The surface this binder covers is a patch of helices joined by short loops, with aromatic, acidic and basic side chains close together. It belongs to the Co-chaperone DjlA N-terminal domain-containing protein from Pseudomonadota. The binder is a small helical protein, and two of its helices lie on that patch.

Target sequence: MLTKLQKFFNQYLNESSQDKKPLEHRLQMATAALMVEMLHVDEQVTSEENEKLRQILKKRFTLSTTEIQALIDLAHTEKREATDYYQFTTLLNAHYTQQQKVQLVEDLWQLAYADHQLDKYEEHLLRRLADLLHVPHKDFIQTKHKVLKT
Starting binder sequence: QLEELIKMLENFSPDAGEILKTKYEEIEEYAEKLKKAKGDSEEAREIAEFLLDLIKSFFFSIDFLEEIYGQFFEKIKKAIKEALQ

Predicted complex (target, then binder):
């Protein structure tokens, strides 16, 4: 039985799809999925948070309304583990430079710290995602400090 | 030894090997910096604090890899912990 995250991967990111998207678009969707996880680690999501998430996704990515809604629906699903994102990070590792992966980790810190508080669960998840992205510990800490300084 | 265990892990799963190899190389780098730093200097203290945090992160990564690869790594996990003592 496939999880909602696995179904999302199969629908939007899998190369075997009959209407597969270009690589660049699939990288955007994979990145957006990781960012969504950092914004909605707890199970409570307000309509204000949904609109904020929609605006962030529209600003950062060139995505259709259907794709943005799929990402918002993913944000409302049950709690997930970093291992659930392994296929996503595998796709990103195959195509992103080290600098792009470090920038992604910085962006994830920004989202986790958006309310000026770090949830232990969000930090734990981000440490595991950074491992999966092969980001060195010094860059993980440096990006954290850069974001917290604000 | 620890380098040999990391190489075995790389042969089994390149992603798993890369995670530990990256942090092992960082540990070696900061251990060498600490060795060269003046004993009671502020620089030496900062290096030591980061090295301790880095070692904690290394063990966190080992626990994470155990979740991914299960009991398969139990023997390897024990050997890595002993080598870092």
């Amino acid at each position: 039985m496939l999880t909602k995250l696995q179904k999302f991967f199969n629908q939007y990111l899998n190369e075997s799809s009959q209407d597969k998207k270009p690589l660049e678009h699939r990288l955007q969707m994979a990145t957006a999925a990781l960012m969504v996880e950092m914004l909605h680690v707890d199970e409570q999501v307000t309509s204000e948070e949904n609109e904020k998430l929609r605006q962030i996704l529209k600003k950062r990515f060139t995505l259709s309304t259907t794709e943005i809604q799929a990402l918002i629906d993913l944000a409302h699903t049950e709690k997930r583990e970093a291992t659930d994102y392994y296929q996503f990070t595998t796709l990103l590792n195959a195509h992103y430079t080290q600098q792009q992966k470090v920038q992604l980790v910085e962006d994830l810190w920004q989202l986790a710290y958006a309310d000026h508080q770090l949830d232990k669960y969000e930090e734990h998840l981000l440490r595991r995602l950074a491992d999966l992205l092969h980001v060195p510990h010094k860059d993980f800490i440096q990006t954290k400090h850069k974001v917290l300084k604000t | 030894q620890l380098e040999e265990l990391i190489k075995m892990l790389e042969n089994f799963s390149p992603d798993a090997g890369e995670i530990l190899k990256t942090k092992y190389e960082e540990i070696e780098e900061y251990a060498e910096k600490l060795k060269k730093a003046k004993g009671d200097s502020e620089e030496a203290r900062e290096i030591a604090e980061f090295l301790l945090d880095l070692i904690k992160s290394f063990f966190f990564s080992i626990d994470f890899l155990e979740e991914i690869y299960g009991q398969f790594f139990e023997k390897i996990k024990k050997a890595i912990k002993e080598a870092l003592q």

On the target, helical Ala82, Thr83, Tyr86 and Gln87 lie at one part of the site. Arg127, Arg128, Asp131 and Leu132 form another helical stretch, and His134 and Pro136 sit in loops before helical His137 and Lys138. Binder helix 1 supplied Glu18, Ile19, Lys23 and Glu26, while helix 2 supplied Phe50, Asp53, Phe64 and Glu67.

Structures and outcomes alike were computed by a prediction model, and no experiment has confirmed them. Each variant was built on the template, meaning the best design so far, and compared with it.

### Variant 1: Leu54 and Ile68

For Leu54 to Ser with Ile68 to Thr, the model expected binding to fall. Both positions are on binder helix 2. In the template, Leu54 packed against target His137 and Ile68 against Thr83. The variant's placement was too uncertain to read new contacts. Smaller, more polar side chains probably offered less nonpolar surface, though the pair cannot be separated. The template stayed.

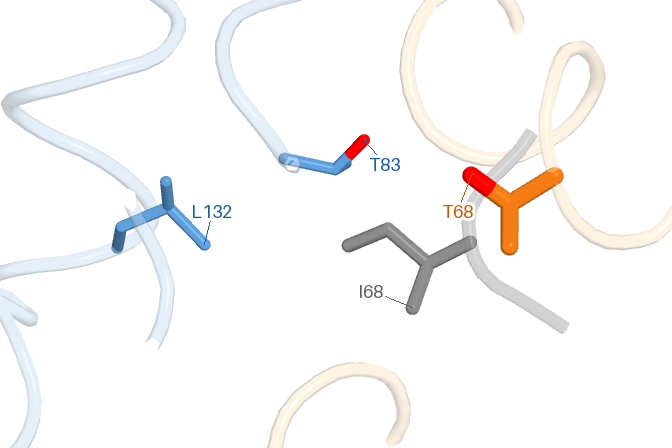
Ile68 to Thr near target Thr83 and Leu132, with the old side chain gray, the new one orange and the target blue. These views use one predicted model apiece and draw its polar contacts as dashes; some don't hold up in repeat predictions, and the text doesn't count them.

### Variant 2: Asp15 and Phe50

If the binder underwent Asp15 to Phe and Phe50 to Gln, its complex with the target was predicted to form far less readily. On helix 1, Asp15 had hydrogen-bonded to target Tyr86. On helix 2, Phe50 had packed on His137, Lys138 and Ile141. No replacement contacts could be trusted. Polar Gln probably served that second site less well than a large aromatic ring, but either substitution could have done the damage. The template was unchanged.

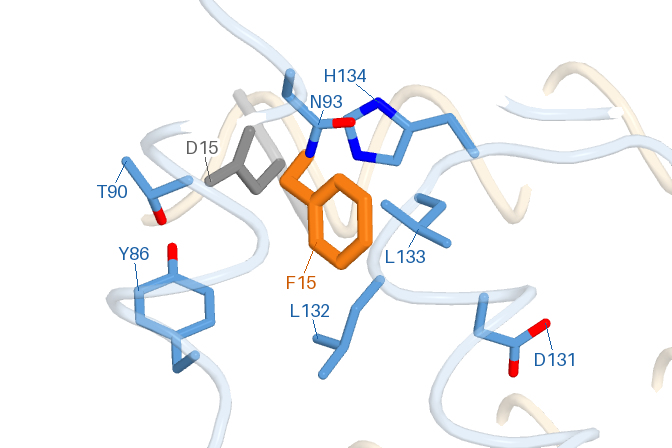
Asp15 to Phe, laid onto the earlier pose near target Tyr86, Asp131 and His134.

### Variant 3: Ile19 and Thr22

Under Ile19 to Arg and Thr22 to Leu, predicted affinity for the target went down sharply. Both residues are on helix 1, where Ile19 had packed on target Asp131 and Thr22 on Pro136. Arg carries a charge opposite to Asp131's, yet that attraction evidently did not rescue the pair. Replacing nonpolar Ile19 with a charged side chain may have cost too much, but the model gave no dependable new pose to check this. The template carried on.

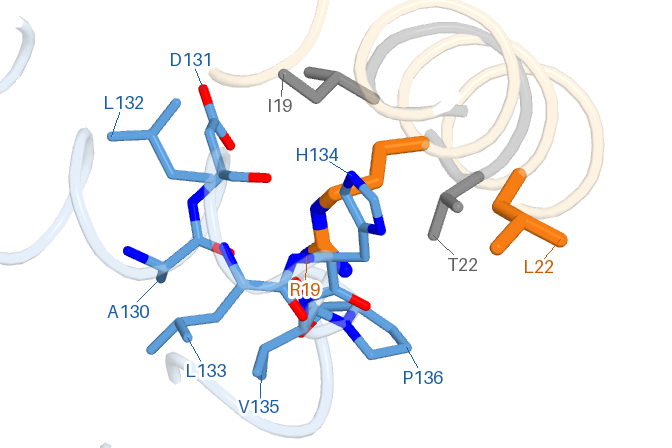
Ile19 to Arg and Thr22 to Leu, laid onto the earlier pose near target Asp131, His134 and Pro136.

### Variant 4: Glu18 and Phe64

Versus the template, the variant with Glu18 to Met and Phe64 to Tyr was probably an equally good binder, by the model's estimate. On helix 1, Met18 kept the packing on target His134. On helix 2, Phe64 had packed on Ala82, Thr83, Arg128, Asp131 and Leu132. Tyr64 kept only Arg128 and Asp131, but added a hydrogen bond to Asp131. That polar gain may have offset the lost packing. With no improvement, the template stayed.

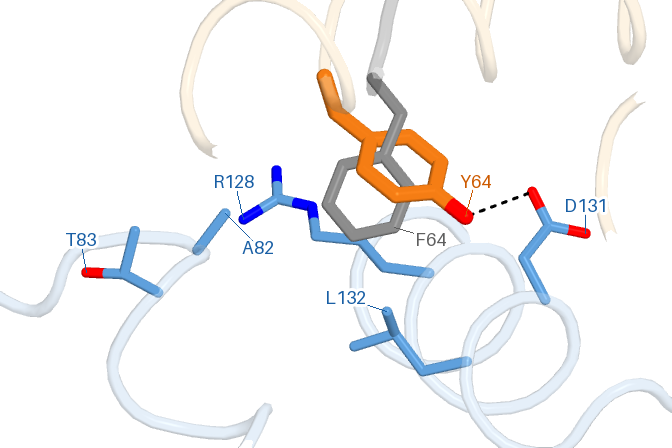
Phe64 to Tyr beside target Ala82, Thr83, Arg128, Asp131 and Leu132.

### Variant 5: Glu26 and Glu67

For Glu26 to Asp with Glu67 to Lys, the model expected binding to fall steeply. Glu26, on helix 1, had packed on target Pro136 and His137 and hydrogen-bonded to the backbone of His137 and Lys138. Glu67, on helix 2, had a salt bridge with Arg128, despite lying near like-charged Glu81. Lys67 would put positive charge near Arg128, a likely penalty. Asp26 is also shorter than Glu, and the two effects were not isolated. The new contacts remained unresolved, and the template was kept.

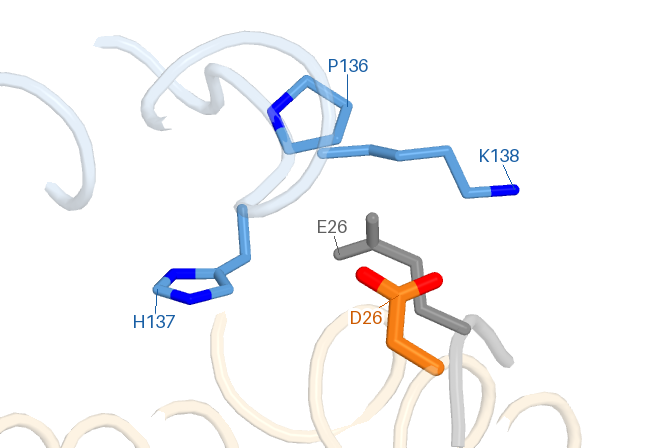
Glu26 to Asp near target Pro136, His137 and Lys138.

### Variant 6: Ile19 and Phe64

If the binder underwent Ile19 to Lys and Phe64 to Glu, the complex was predicted to form much less readily. Ile19 had touched target Asp131 from helix 1, and Phe64 had packed broadly around Ala82, Arg128 and Leu132 from helix 2. Together, the substitutions exchanged nonpolar side chains for charged ones. That loss of nonpolar contact probably outweighed any charge attraction in this pairing, though the variant's own contacts were not settled. The template did not change.

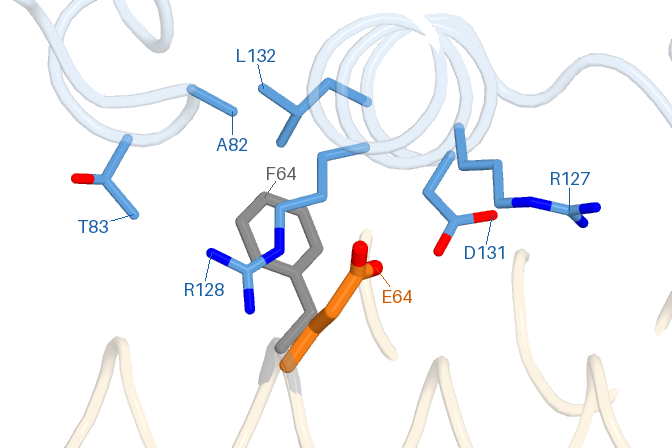
Phe64 to Glu, laid onto the earlier pose near target Ala82, Arg128, Asp131 and Leu132.

### Variant 7: Thr22 and Leu54

Under Thr22 to Ser and Leu54 to Ile, predicted affinity for the target held steady. Ser22, on helix 1, only grazed target Pro136, where Thr22 had packed. On helix 2, Ile54 kept the contact with His137, as might be expected from another nonpolar side chain of the same size. Asp15 also gained a hydrogen bond to His134. The template remained in place.

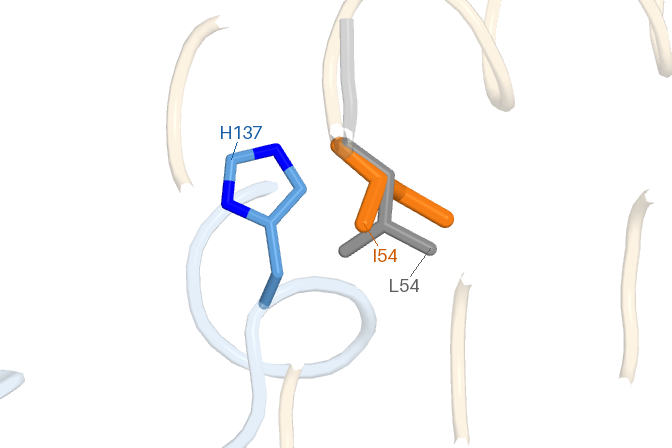
Leu54 to Ile beside target His137.

### Variant 8: Asp53 and Phe60

Versus the template, the variant with Asp53 to His and Phe60 to Gly was probably a far weaker binder, again as a prediction. Both residues are on helix 2. Asp53 had hydrogen-bonded to target His137, and Phe60 had packed on His124, Arg127 and Arg128. His53 gave up a negative charge and Gly60 had no side chain to offer. Losing the acid near His137 may have hurt, but the unclear pose left the causes tangled. The template stayed.

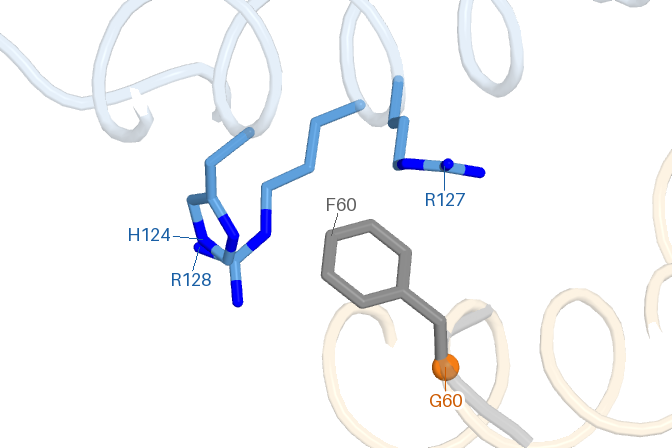
Phe60 to Gly, laid onto the earlier pose near target His124, Arg127 and Arg128.

### Variant 9: Asp53 and Phe64

For Asp53 to Met with Phe64 to Glu, the model expected binding to fall heavily. On helix 2, the template used Asp53 for a hydrogen bond to target His137 and Phe64 for packing around Ala82, Thr83, Arg128, Asp131 and Leu132. Met53 could not replace the acid's polar role, which may explain part of the loss. No reliable new contacts emerged to apportion blame. The template was retained.

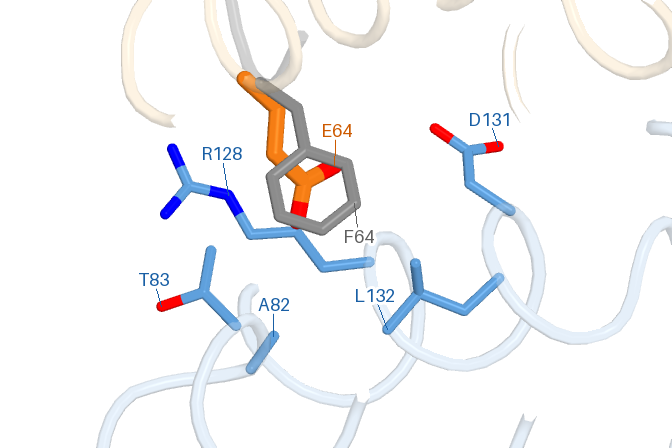
Phe64 to Glu, laid onto the earlier pose near target Ala82, Thr83, Arg128 and Asp131.

### Variant 10: Met8 and Ser13

If the binder underwent Met8 to Leu and Ser13 to Arg, its complex was predicted to form far more readily. Neither helix 1 residue had steady target contact before. Leu8 now packed on target Gln87, while Arg13 still had no steady partner. Nearby, Phe12 packed on Tyr86 and its backbone hydrogen-bonded to that residue. Ile68 shifted from Thr83 to Ala82, Thr22 lost Pro136, and Glu67 no longer crowded Glu81. The added contact around Tyr86 and Gln87 probably helped, though Arg13's share was unclear. This variant became the template.

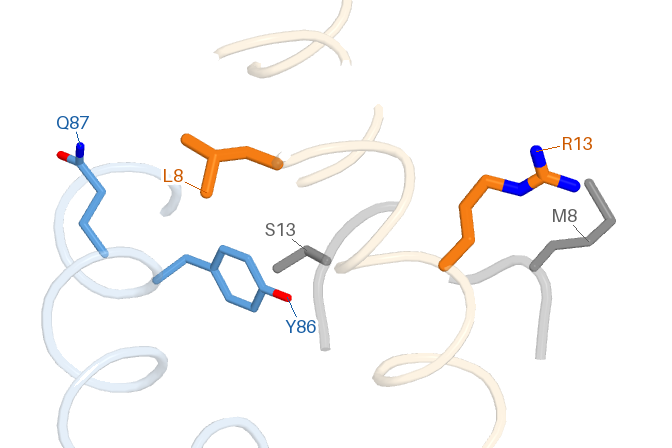
Met8 to Leu and Ser13 to Arg near target Tyr86 and Gln87, with the old binder laid onto the new pose.

### Variant 11: Phe60 and Phe73

Under Phe60 to Glu and Phe73 to Ile, predicted affinity for the target went up. On helix 2, Phe60 had packed on target His124, Arg127 and Arg128, while Glu60 only brushed Arg127. Residue 73 had no steady contact before or after. Glu67 even lost its salt bridge with Arg128. The listed contacts therefore do not explain the gain, although an acidic side chain may suit the positive charge of Arg127 and Arg128. The variant became the new template.

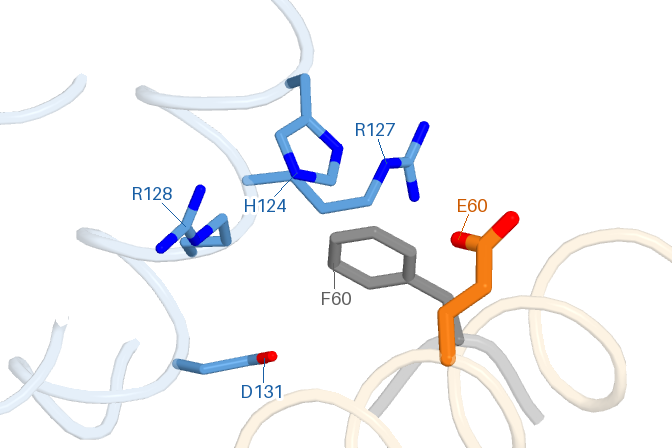
Phe60 to Glu near target His124, Arg127, Arg128 and Asp131.

### Variant 12: Glu26 and Phe72

Versus the template, the variant with Glu26 to Tyr and Phe72 to Trp was probably the weaker binder, according to the model. On helix 1, Glu26 had packed on target Pro136 and His137 and hydrogen-bonded to the backbone of His137 and Lys138. Tyr26 merely skimmed His137 and Lys138. On helix 2, Trp72 kept Thr83 but exchanged Tyr86 for Gln87. Glu67 regained its Arg128 salt bridge, without rescuing the result. Loss of Glu26's polar contacts was a likely contributor. The template held its place.

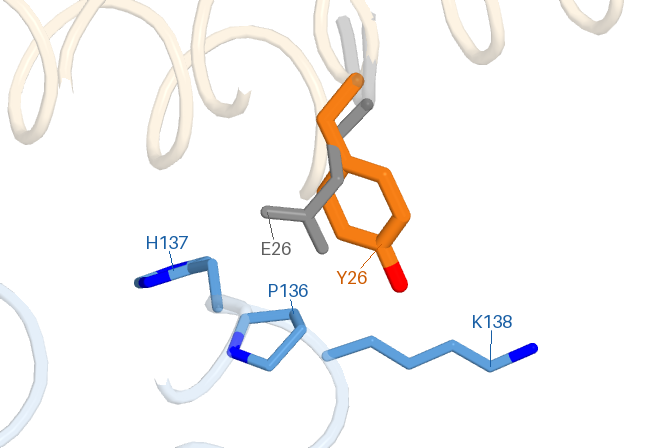
Glu26 to Tyr near target Pro136, His137 and Lys138.

### Variant 13: Leu54 and Phe64

For Leu54 to Asn with Phe64 to Asp, the model expected binding to hold. On helix 2, Asn54 still packed on target His137. Phe64 had packed on Ala82, Arg128 and Leu132. Asp64 instead formed a salt bridge with Arg128 and packed on and hydrogen-bonded to His124, though it sat near like-charged Asp131. Glu67 recovered its Arg128 salt bridge, and Ser57 regained contact with His137. These polar gains may have balanced the lost packing, which included contacts from Glu67 and Gln71. The template stayed.

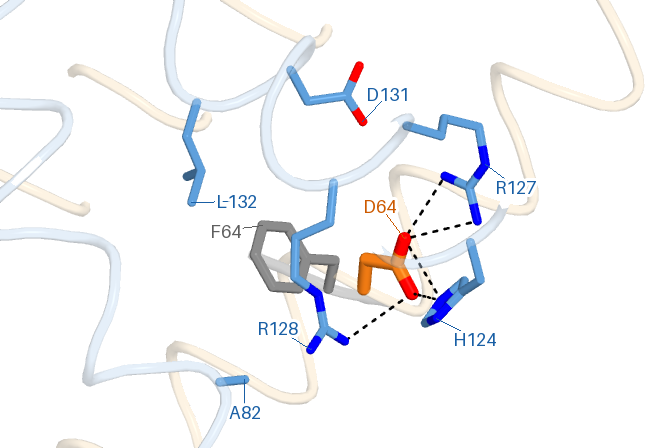
Phe64 to Asp near target Ala82, His124, Arg128, Asp131 and Leu132.

### Variant 14: Tyr30 and Ser61

If the binder underwent Tyr30 to Arg and Ser61 to Asn, its complex was predicted to form far less readily. Tyr30, on helix 1, had only brushed target Lys138, and Ser61, on helix 2, had hydrogen-bonded to Asp131. Arg30 may have suffered repulsion near Lys138. The model left the replacement contacts in doubt, so neither substitution could be blamed alone. The template was unchanged.

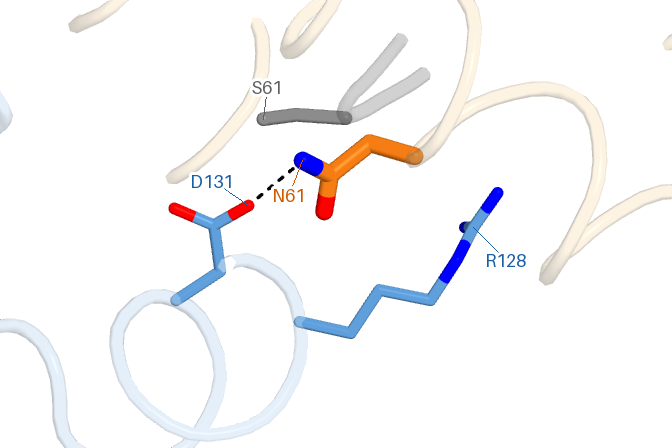
Ser61 to Asn near target Arg128 and Asp131.

### Variant 15: Leu8 and Tyr24

Under Leu8 to Gln and Tyr24 to Phe, predicted affinity for the target went down greatly. Both are on helix 1. Leu8 had lightly touched target Tyr86 and Gln87, and Tyr24 had no steady contact. Gln8 was more polar, which may have suited that edge less well. Such modest earlier contacts do not explain so large a loss, and the variant's pose was not dependable. The template carried on.

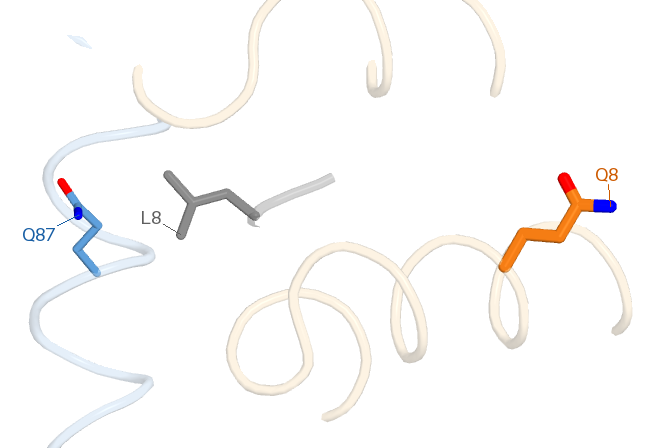
Leu8 to Gln, laid onto the earlier pose near target Gln87.

### Variant 16: Tyr24 and Ser61

Versus the template, the variant with Tyr24 to Glu and Ser61 to Ala was probably the stronger binder, as predicted. Glu24, on helix 1, had no steady target contact, like Tyr24 before it. On helix 2, Ala61 gave up Ser61's hydrogen bond to target Asp131 and barely met that residue. Elsewhere, Asp15 and Ile68 packed on Tyr86, and Glu67 regained its salt bridge with Arg128. Those gains may have outweighed the lost hydrogen bond. The variant became the template.

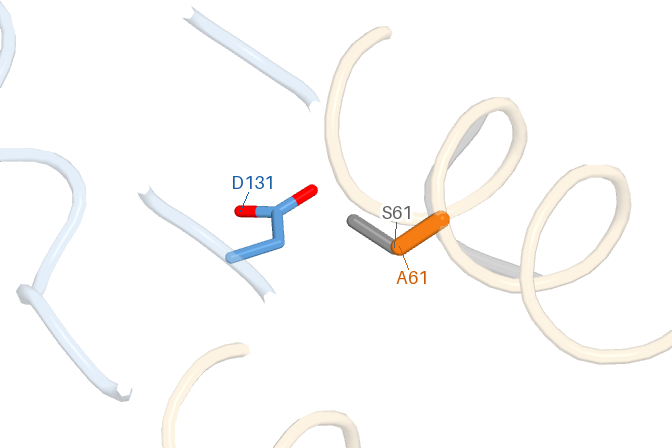
Ser61 to Ala near target Asp131.

### The final design

That template was the overall best, predicted to bind far better than the starting design. It carried Met8 to Leu, Ser13 to Arg, Tyr24 to Glu, Phe60 to Glu, Ser61 to Ala and Phe73 to Ile.

Final binder sequence: QLEELIKLLENFRPDAGEILKTKEEEIEEYAEKLKKAKGDSEEAREIAEFLLDLIKSFFEAIDFLEEIYGQFIEKIKKAIKEALQ

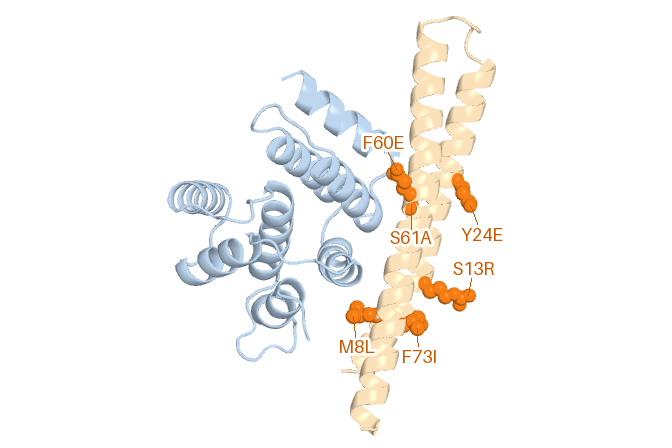
The whole final complex, with the target pale blue, the binder pale orange and the side chains changed from the start shown as orange spheres.

### What this target wants from a binder

The predictions favored nonpolar contact from helix 1 at Leu8 and Phe12, against target Gln87 and Tyr86. They also favored keeping Ile19 nonpolar: Arg and Lys there both appeared in much weaker variants, though never alone. Glu26 looked valuable for its contacts with Pro136, His137 and Lys138, and neither Asp nor Tyr matched it in the pairs tried.

On helix 2, the model favored keeping Phe50 and the acids Asp53 and Glu67, which faced His137 and Arg128. Their replacements all came in losing pairs, so the individual costs remain uncertain. Position 54 was more forgiving: Ile and Asn kept the His137 contact and held binding, while Ser appeared in a weaker pair.

Position 64 accepted Tyr or Asp when new polar contacts formed, but Glu accompanied large losses. Position 60 did not need an aromatic side chain, since Glu there was part of an improvement. Nor was Ser61's hydrogen bond essential, because Ala was part of another.

The safest reading is to preserve nonpolar contact near Tyr86 and Asp131, place acids near Arg127 and Arg128, and avoid adding positive charge beside Arg128 or Lys138. These are predicted preferences, and single substitutions would be needed to separate the paired effects.